Designing a nanobody against a STAS domain-containing protein

The target is a STAS domain-containing protein from Pseudomonadota: MISCDGDRCTLQGPLTMDNVVAVLDEGSRLLPTGPRIVVDLAGVTEVDSAAVSLLLEWRRTAQRSGRKVEFANLSANLKSLAALYGVSDLLGG

The starting nanobody, numbered sequentially along its chain: QVQLVESGGGMVQPGGSLRLSCAASGFTSDDYYESWVRRAPGKGPEWVSTIDSYDGETYYADSVKGRFTISRDNAKNTLYLQMNSLKPEDTALYYCARLDLYLPSLGPDLHWGQGTQVTVSS

The two are predicted to dock like this:
Amino acid sequence: MISCDGDRCTLQGPLTMDNVVAVLDEGSRLLPTGPRIVVDLAGVTEVDSAAVSLLLEWRRTAQRSGRKVEFANLSANLKSLAALYGVSDLLGG
Amino acid sequence: QVQLVESGGGMVQPGGSLRLSCAASGFTSDDYYESWVRRAPGKGPEWVSTIDSYDGETYYADSVKGRFTISRDNAKNTLYLQMNSLKPEDTALYYCARLDLYLPSLGPDLHWGQGTQVTVSS
């Protein structure tokens, strides 16, 4: 699901209620610990509200440690879900 | 069982005020976002305001900035929306919504109330 090269990670496949806990666990092992990382969502196919919660959880975890996580290439569906919750600005848009 | 229950809607004249309440029960996470979303007749959902449980930071749609105030009472587990200077375009069914961040304990479900009607007569 997650592949990282330096401070840039790529997610691939679905990100839904069915797998979000496994993806959160994978991120705890694979996400870099540098001051700023980018998570590229171009490869994410299917999303539901679980995807929004996961991204916000990663953002919160980084926030607690003084680090930044940026998200790139959000799909139209993910942007719509983020807008419905009023968190578009937190996820970059 | 998790539950969100909205109240406080009603009819008001333009320029009037209302305070909406959303009582939450059954939730166990202390890391969440709570939002007000409204649906006007014949329109899709429109985000109104959000509060972050972590630091209490608040966010508003441009159409309501300066007129509406989101807040919550943690002891009562209740979300509020103070609506001042109401306009006819604020007429809608108002829902509260909650997004929990602690995925392992609750799962990542969107939780919505049934809504409370606000009607601004003009």

All structures and binding outcomes here are computed from modelled interfaces, not measured.

What happens with glutamine in place of the binder's Tyr54, in CDR2?

Prediction: The variant is far less likely to bind, by the model. Tyr54 lies against the target's Arg60, Gln63 and Arg64, and with glutamine no reliable complex emerges. A broad aromatic ring probably supports those long side chains better than a flexible amide does. The starting design remains the current lead.

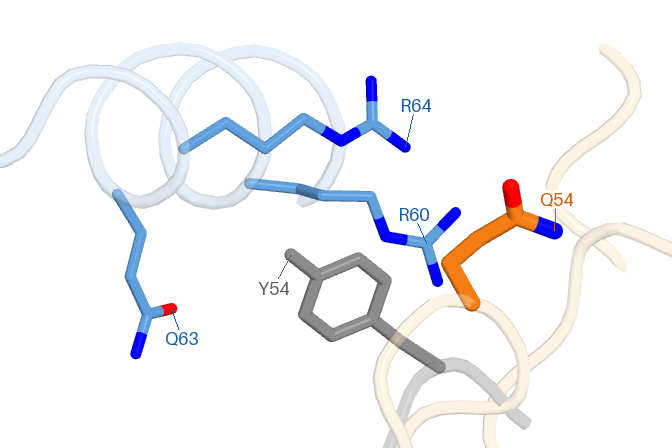
Glutamine (orange) in place of Tyr54 (gray), with target Arg60, Gln63 and Arg64 (blue). Here and below, any dashes link polar atoms that lie close in one sampled model; the text goes by what most predictions agree on, which may be fewer bonds.

What about phenylalanine in place of Tyr33, lysine in place of Tyr54 and isoleucine in place of Leu101?

Prediction: This variant scores below the current lead and is dropped. Originally, Tyr33 in CDR1 covers the target's Leu56, Val87 and Leu90, and Leu101 in CDR3 also meets Leu56. The new pose is uncertain. Lysine may be repelled by the target's arginines, but no single replacement can be blamed.

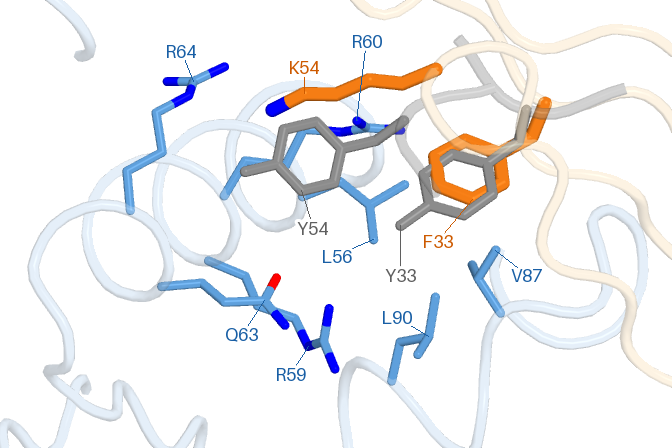
Phenylalanine in place of Tyr33 and lysine in place of Tyr54, with target Leu56, Arg60, Arg64 and Leu90.

How does the binder fare with tyrosine in place of Asp31, arginine in place of Tyr33 and leucine in place of Pro108?

Prediction: It underperforms badly in silico and is discarded. In the current lead, Asp31 forms a salt bridge with target Arg60, while Pro108 grazes target Ser49 and Ser53. The variant cannot be placed reliably. Removing the acid and bringing a charge to Tyr33's hydrophobic patch could both contribute.

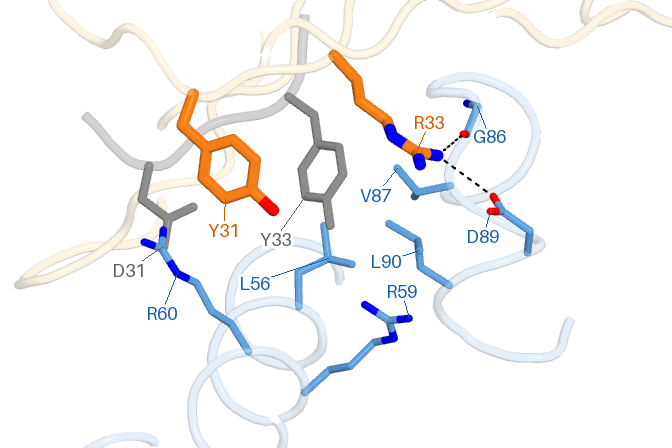
Arginine in place of Tyr33 and tyrosine in place of Asp31, with target Leu56, Arg60, Val87 and Leu90.

What follows from tryptophan in place of Leu101, tyrosine in place of Leu103 and leucine in place of Asp109, all in CDR3?

Prediction: The set is predicted to be tolerated, scoring about level with the current lead, which stays. Tryptophan keeps the contact with target Leu56, reaches Arg60 and hydrogen-bonds to Glu57. Binder position 103 still has no steady partner, and Leu109 only brushes target Ser53. The binder's Pro108 gains contacts while its Pro104 loses target Leu24, so gains and losses may cancel.

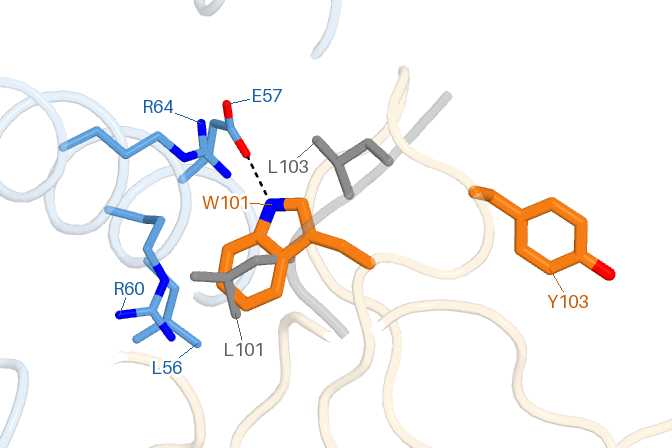
Tryptophan in place of Leu101 and tyrosine in place of Leu103, the old binder overlaid on the new pose, with target Leu56, Glu57 and Arg60.

What does serine in place of the binder's Asp52 do?

Prediction: It is predicted to impair binding severely and is not kept. This CDR2 aspartate forms a salt bridge with target Arg60, and serine yields no dependable pose. The charge pair likely helps anchor the loop.

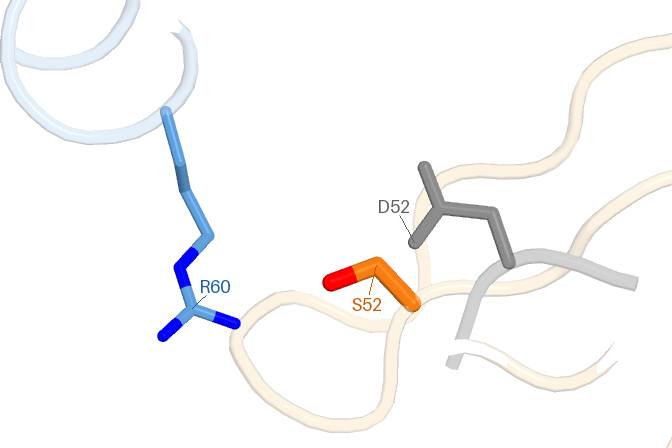
Serine in place of Asp52, with target Arg60.

And glutamate in place of Thr50, glutamate in place of Asp52 and leucine in place of Asp109?

Prediction: The variant scores far below the current lead, which stands. Thr50 lightly touches target Gly86, and the variant's own contacts are uncertain. Keeping a negative charge at binder position 52 is not enough here. The longer acid may fit poorly, or Glu50 may bury a charge.

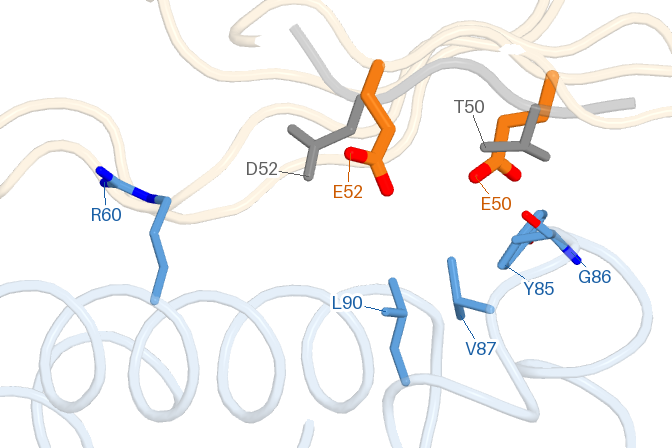
Glutamates in place of Asp52 and Thr50, with target Arg60, Tyr85 and Gly86.

What comes of threonine in place of Tyr102, in CDR3?

Prediction: This variant is far more likely to bind, by the model, and becomes the current lead. Neither residue touches the target steadily, so direct contacts do not explain the gain. The binder's framework Trp47 now rests on target Tyr85, suggesting an indirect effect on how the nanobody sits.

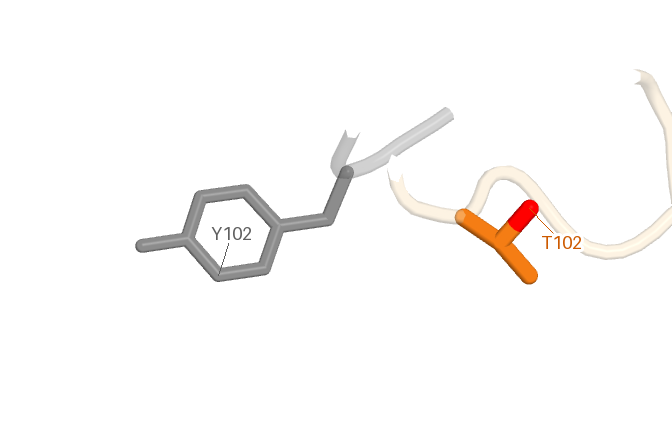
Threonine in place of Tyr102, with no target residue near enough to draw.

What about phenylalanine in place of the new Thr102?

Prediction: The replacement is predicted to be highly damaging, so threonine stays. Phenylalanine finds no steady partner either. Elsewhere, the binder's Asp52 loses its links to target Arg59 and Gln63, and its Tyr59 loses a hydrogen bond to that arginine. A ring with nowhere to settle may disturb this arrangement.

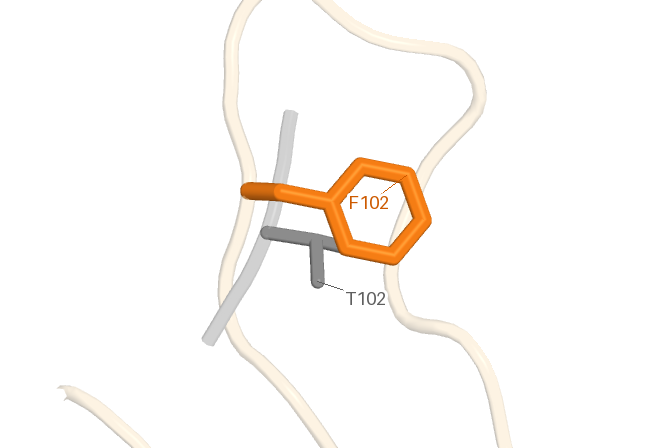
Phenylalanine in place of Thr102, with no target residue near enough to draw.

How does valine in place of Pro108, in CDR3, perform?

Prediction: It underperforms by a wide margin in silico and is dropped. Proline nestles against the target's Ser49, Val52 and Tyr85, whereas valine only skims Ser49, Ala50 and Ser53. New hydrogen bonds reach the backbone of target Gly86, but binder Trp47 leaves Tyr85. Proline's rigidity may hold the loop in a useful shape.

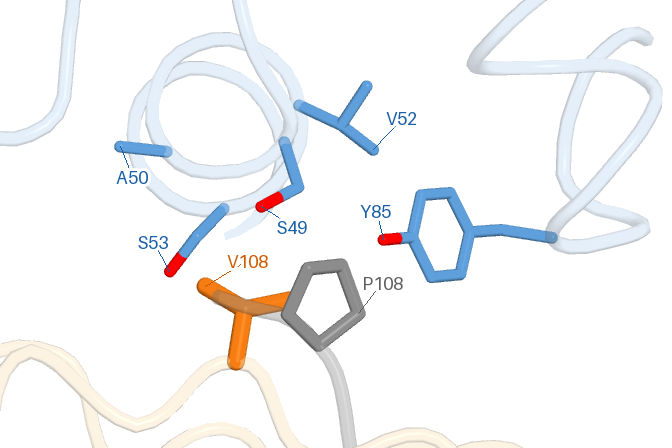
Valine in place of Pro108, with target Ser49, Ala50, Val52, Ser53 and Tyr85.

What does leucine in place of Asp109 do by itself?

Prediction: The variant scores far below the current lead and is set aside. Neither side chain engages the target steadily, and binder Trp47 loses target Tyr85. In this pose, leucine seems to have no surface to cover.

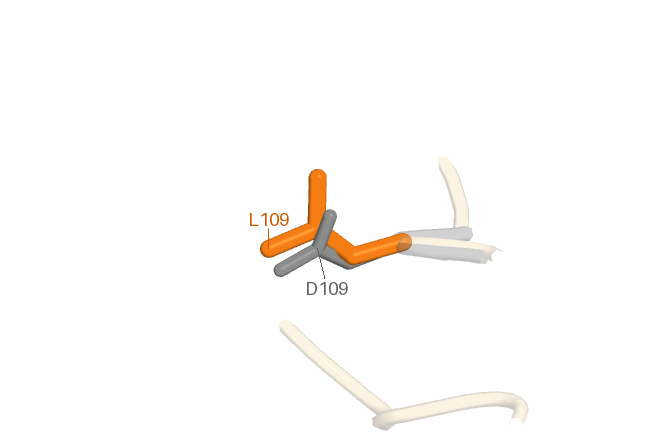
Leucine in place of Asp109, with no target residue near enough to draw.

What happens with phenylalanine in place of Ser35, in CDR1?

Prediction: It is predicted to impair binding greatly, leaving the current lead unchanged. Serine has no steady contact, and the ring only grazes target Tyr85 while binder Trp47 loses its hold there. This may be a poor exchange of aromatic contacts.

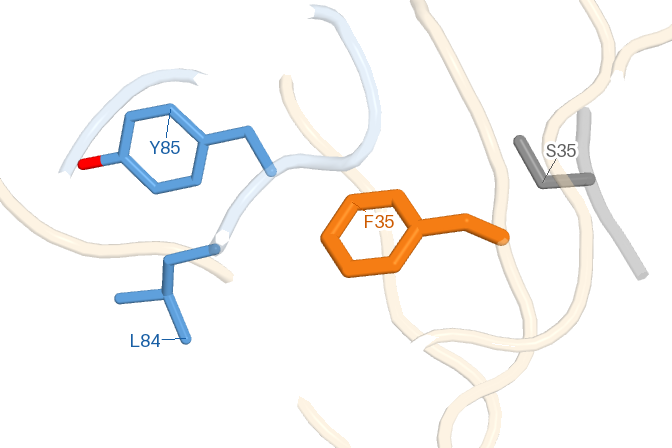
Phenylalanine in place of Ser35, with target Leu84 and Tyr85.

And arginine in place of Asp55, in CDR2?

Prediction: The variant is much less likely to bind, by the model, and is discarded. Aspartate hydrogen-bonds to target Gln63, which arginine scarcely reaches. The pose shifts, and binder Tyr33, Trp47 and Asp52 lose contacts, though others form. Positive charge plausibly suits this arginine-rich target helix poorly.

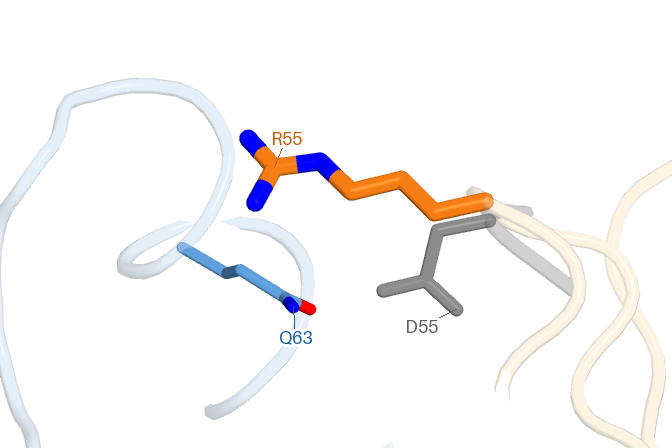
Arginine in place of Asp55, the old binder overlaid on the new pose, with target Gln63.

What follows from phenylalanine in place of Ser35, phenylalanine in place of Thr102 and proline in place of Leu103?

Prediction: The combination outperforms the current lead in silico and takes over. In a shifted pose, Phe35 sits against target Tyr85, and Phe102 spreads over the target's Val20, Val21, Leu24, Ser53, Leu54 and Glu57, a largely hydrophobic surface suited to a ring. None of the replaced residues had a steady partner, nor does Pro103. Each phenylalanine alone scored far lower, so proline may reshape CDR3 to accommodate them, or the rings may depend on each other.

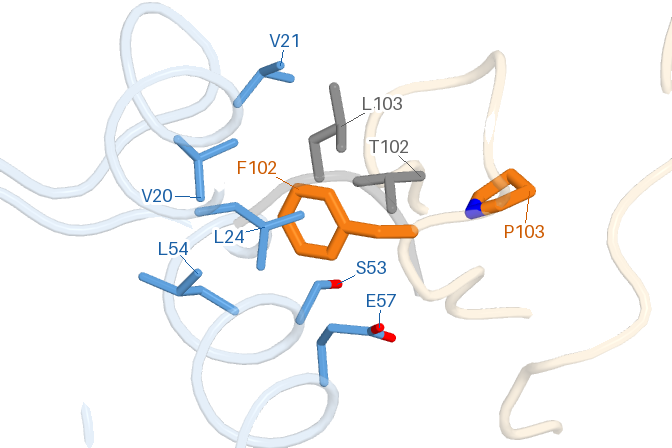
Phenylalanine in place of Thr102 and proline in place of Leu103, the old binder overlaid on the new pose, with target Val20, Leu24, Leu54 and Glu57.

How does leucine in place of the binder's Tyr33 fare?

Prediction: It is predicted to be very damaging, and tyrosine stays. Leucine keeps target Leu56 but gives up Val87 and Leu90, and new contacts elsewhere with target Arg60 and Arg64 do not compensate. Spanning this patch appears to take the ring's reach as well as hydrophobicity.

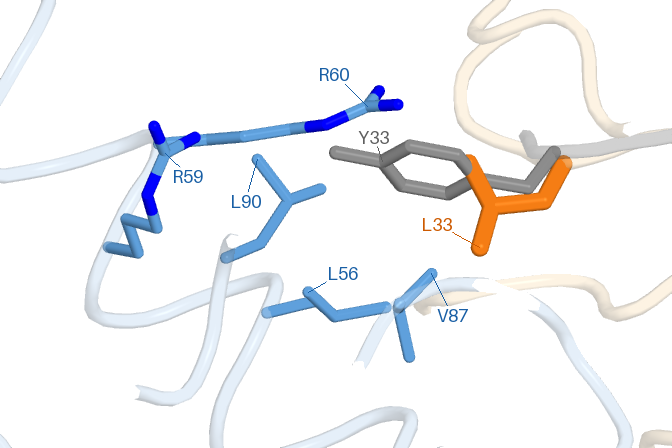
Leucine in place of Tyr33, with target Leu56, Val87 and Leu90.

What does leucine in place of Asp109 do in the current lead?

Prediction: It is predicted to improve binding and is carried forward. Aspartate has no steady contact, whereas leucine settles on the target's nonpolar Met17 and Ala50. Binder Leu99 gains target Ser53 and Tyr85, although Phe102 and Pro108 in the same loop shed some contacts. The same replacement scored far lower earlier, so the shifted pose probably brings this patch within reach.

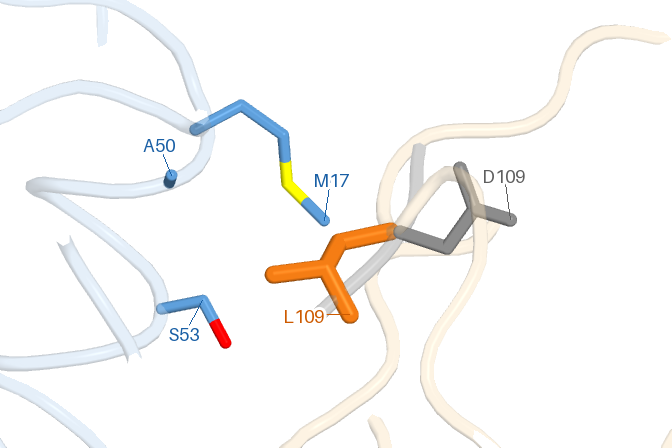
Leucine in place of Asp109, with target Met17, Ala50 and Ser53.

What about valine in place of Phe35, arginine in place of Tyr54 and arginine in place of Phe102?

Prediction: The variant scores far below the current lead and is dropped. Valine still touches target Tyr85. Arg54 keeps contact with target Arg60 but puts like charge beside it and Arg64. Arg102 trades broad packing for a salt bridge with target Glu57. Repulsion and lost hydrophobic cover are likely costs, though their shares cannot be separated.

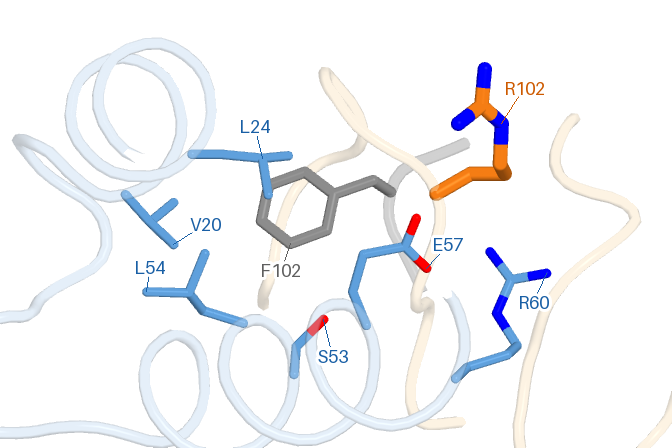
Arginine in place of Phe102, with target Val20, Leu24, Leu54 and Glu57.

The best design overall carries Phe35, Phe102, Pro103 and Leu109, and scores far above the start with a confidently predicted interface: QVQLVESGGGMVQPGGSLRLSCAASGFTSDDYYEFWVRRAPGKGPEWVSTIDSYDGETYYADSVKGRFTISRDNAKNTLYLQMNSLKPEDTALYYCARLDLFPPSLGPLLHWGQGTQVTVSS

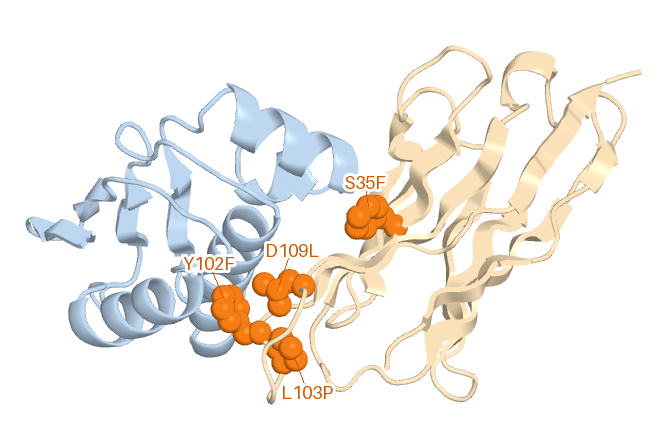
The final complex, with the target pale blue, the binder pale orange and side chains that differ from the start as orange spheres.

What does this target want from a binder?

The predictions favor broad hydrophobic cover with acids beside it. Binder Tyr33 spans target Leu56, Val87 and Leu90. The binder's Phe35, Leu99 and Leu110 gather on target Tyr85, and its nonpolar framework residues surround target Leu84. In CDR3, Phe102 covers target Val20, Leu24 and Leu54, and Leu109 covers target Met17 and Ala50. Around target Arg60, the favored binder residues are aspartates at 31 and 52 and tyrosine at 54.

The predictions disfavor positive charge facing the target's arginines, smaller side chains at binder positions 33 and 54, and the loss of Asp52 or Pro108. They also favor judging hydrophobic replacements in context: Phe35, Phe102 and Leu109 each score poorly alone in an earlier lead, yet all belong to the best design, where each has a surface to rest on.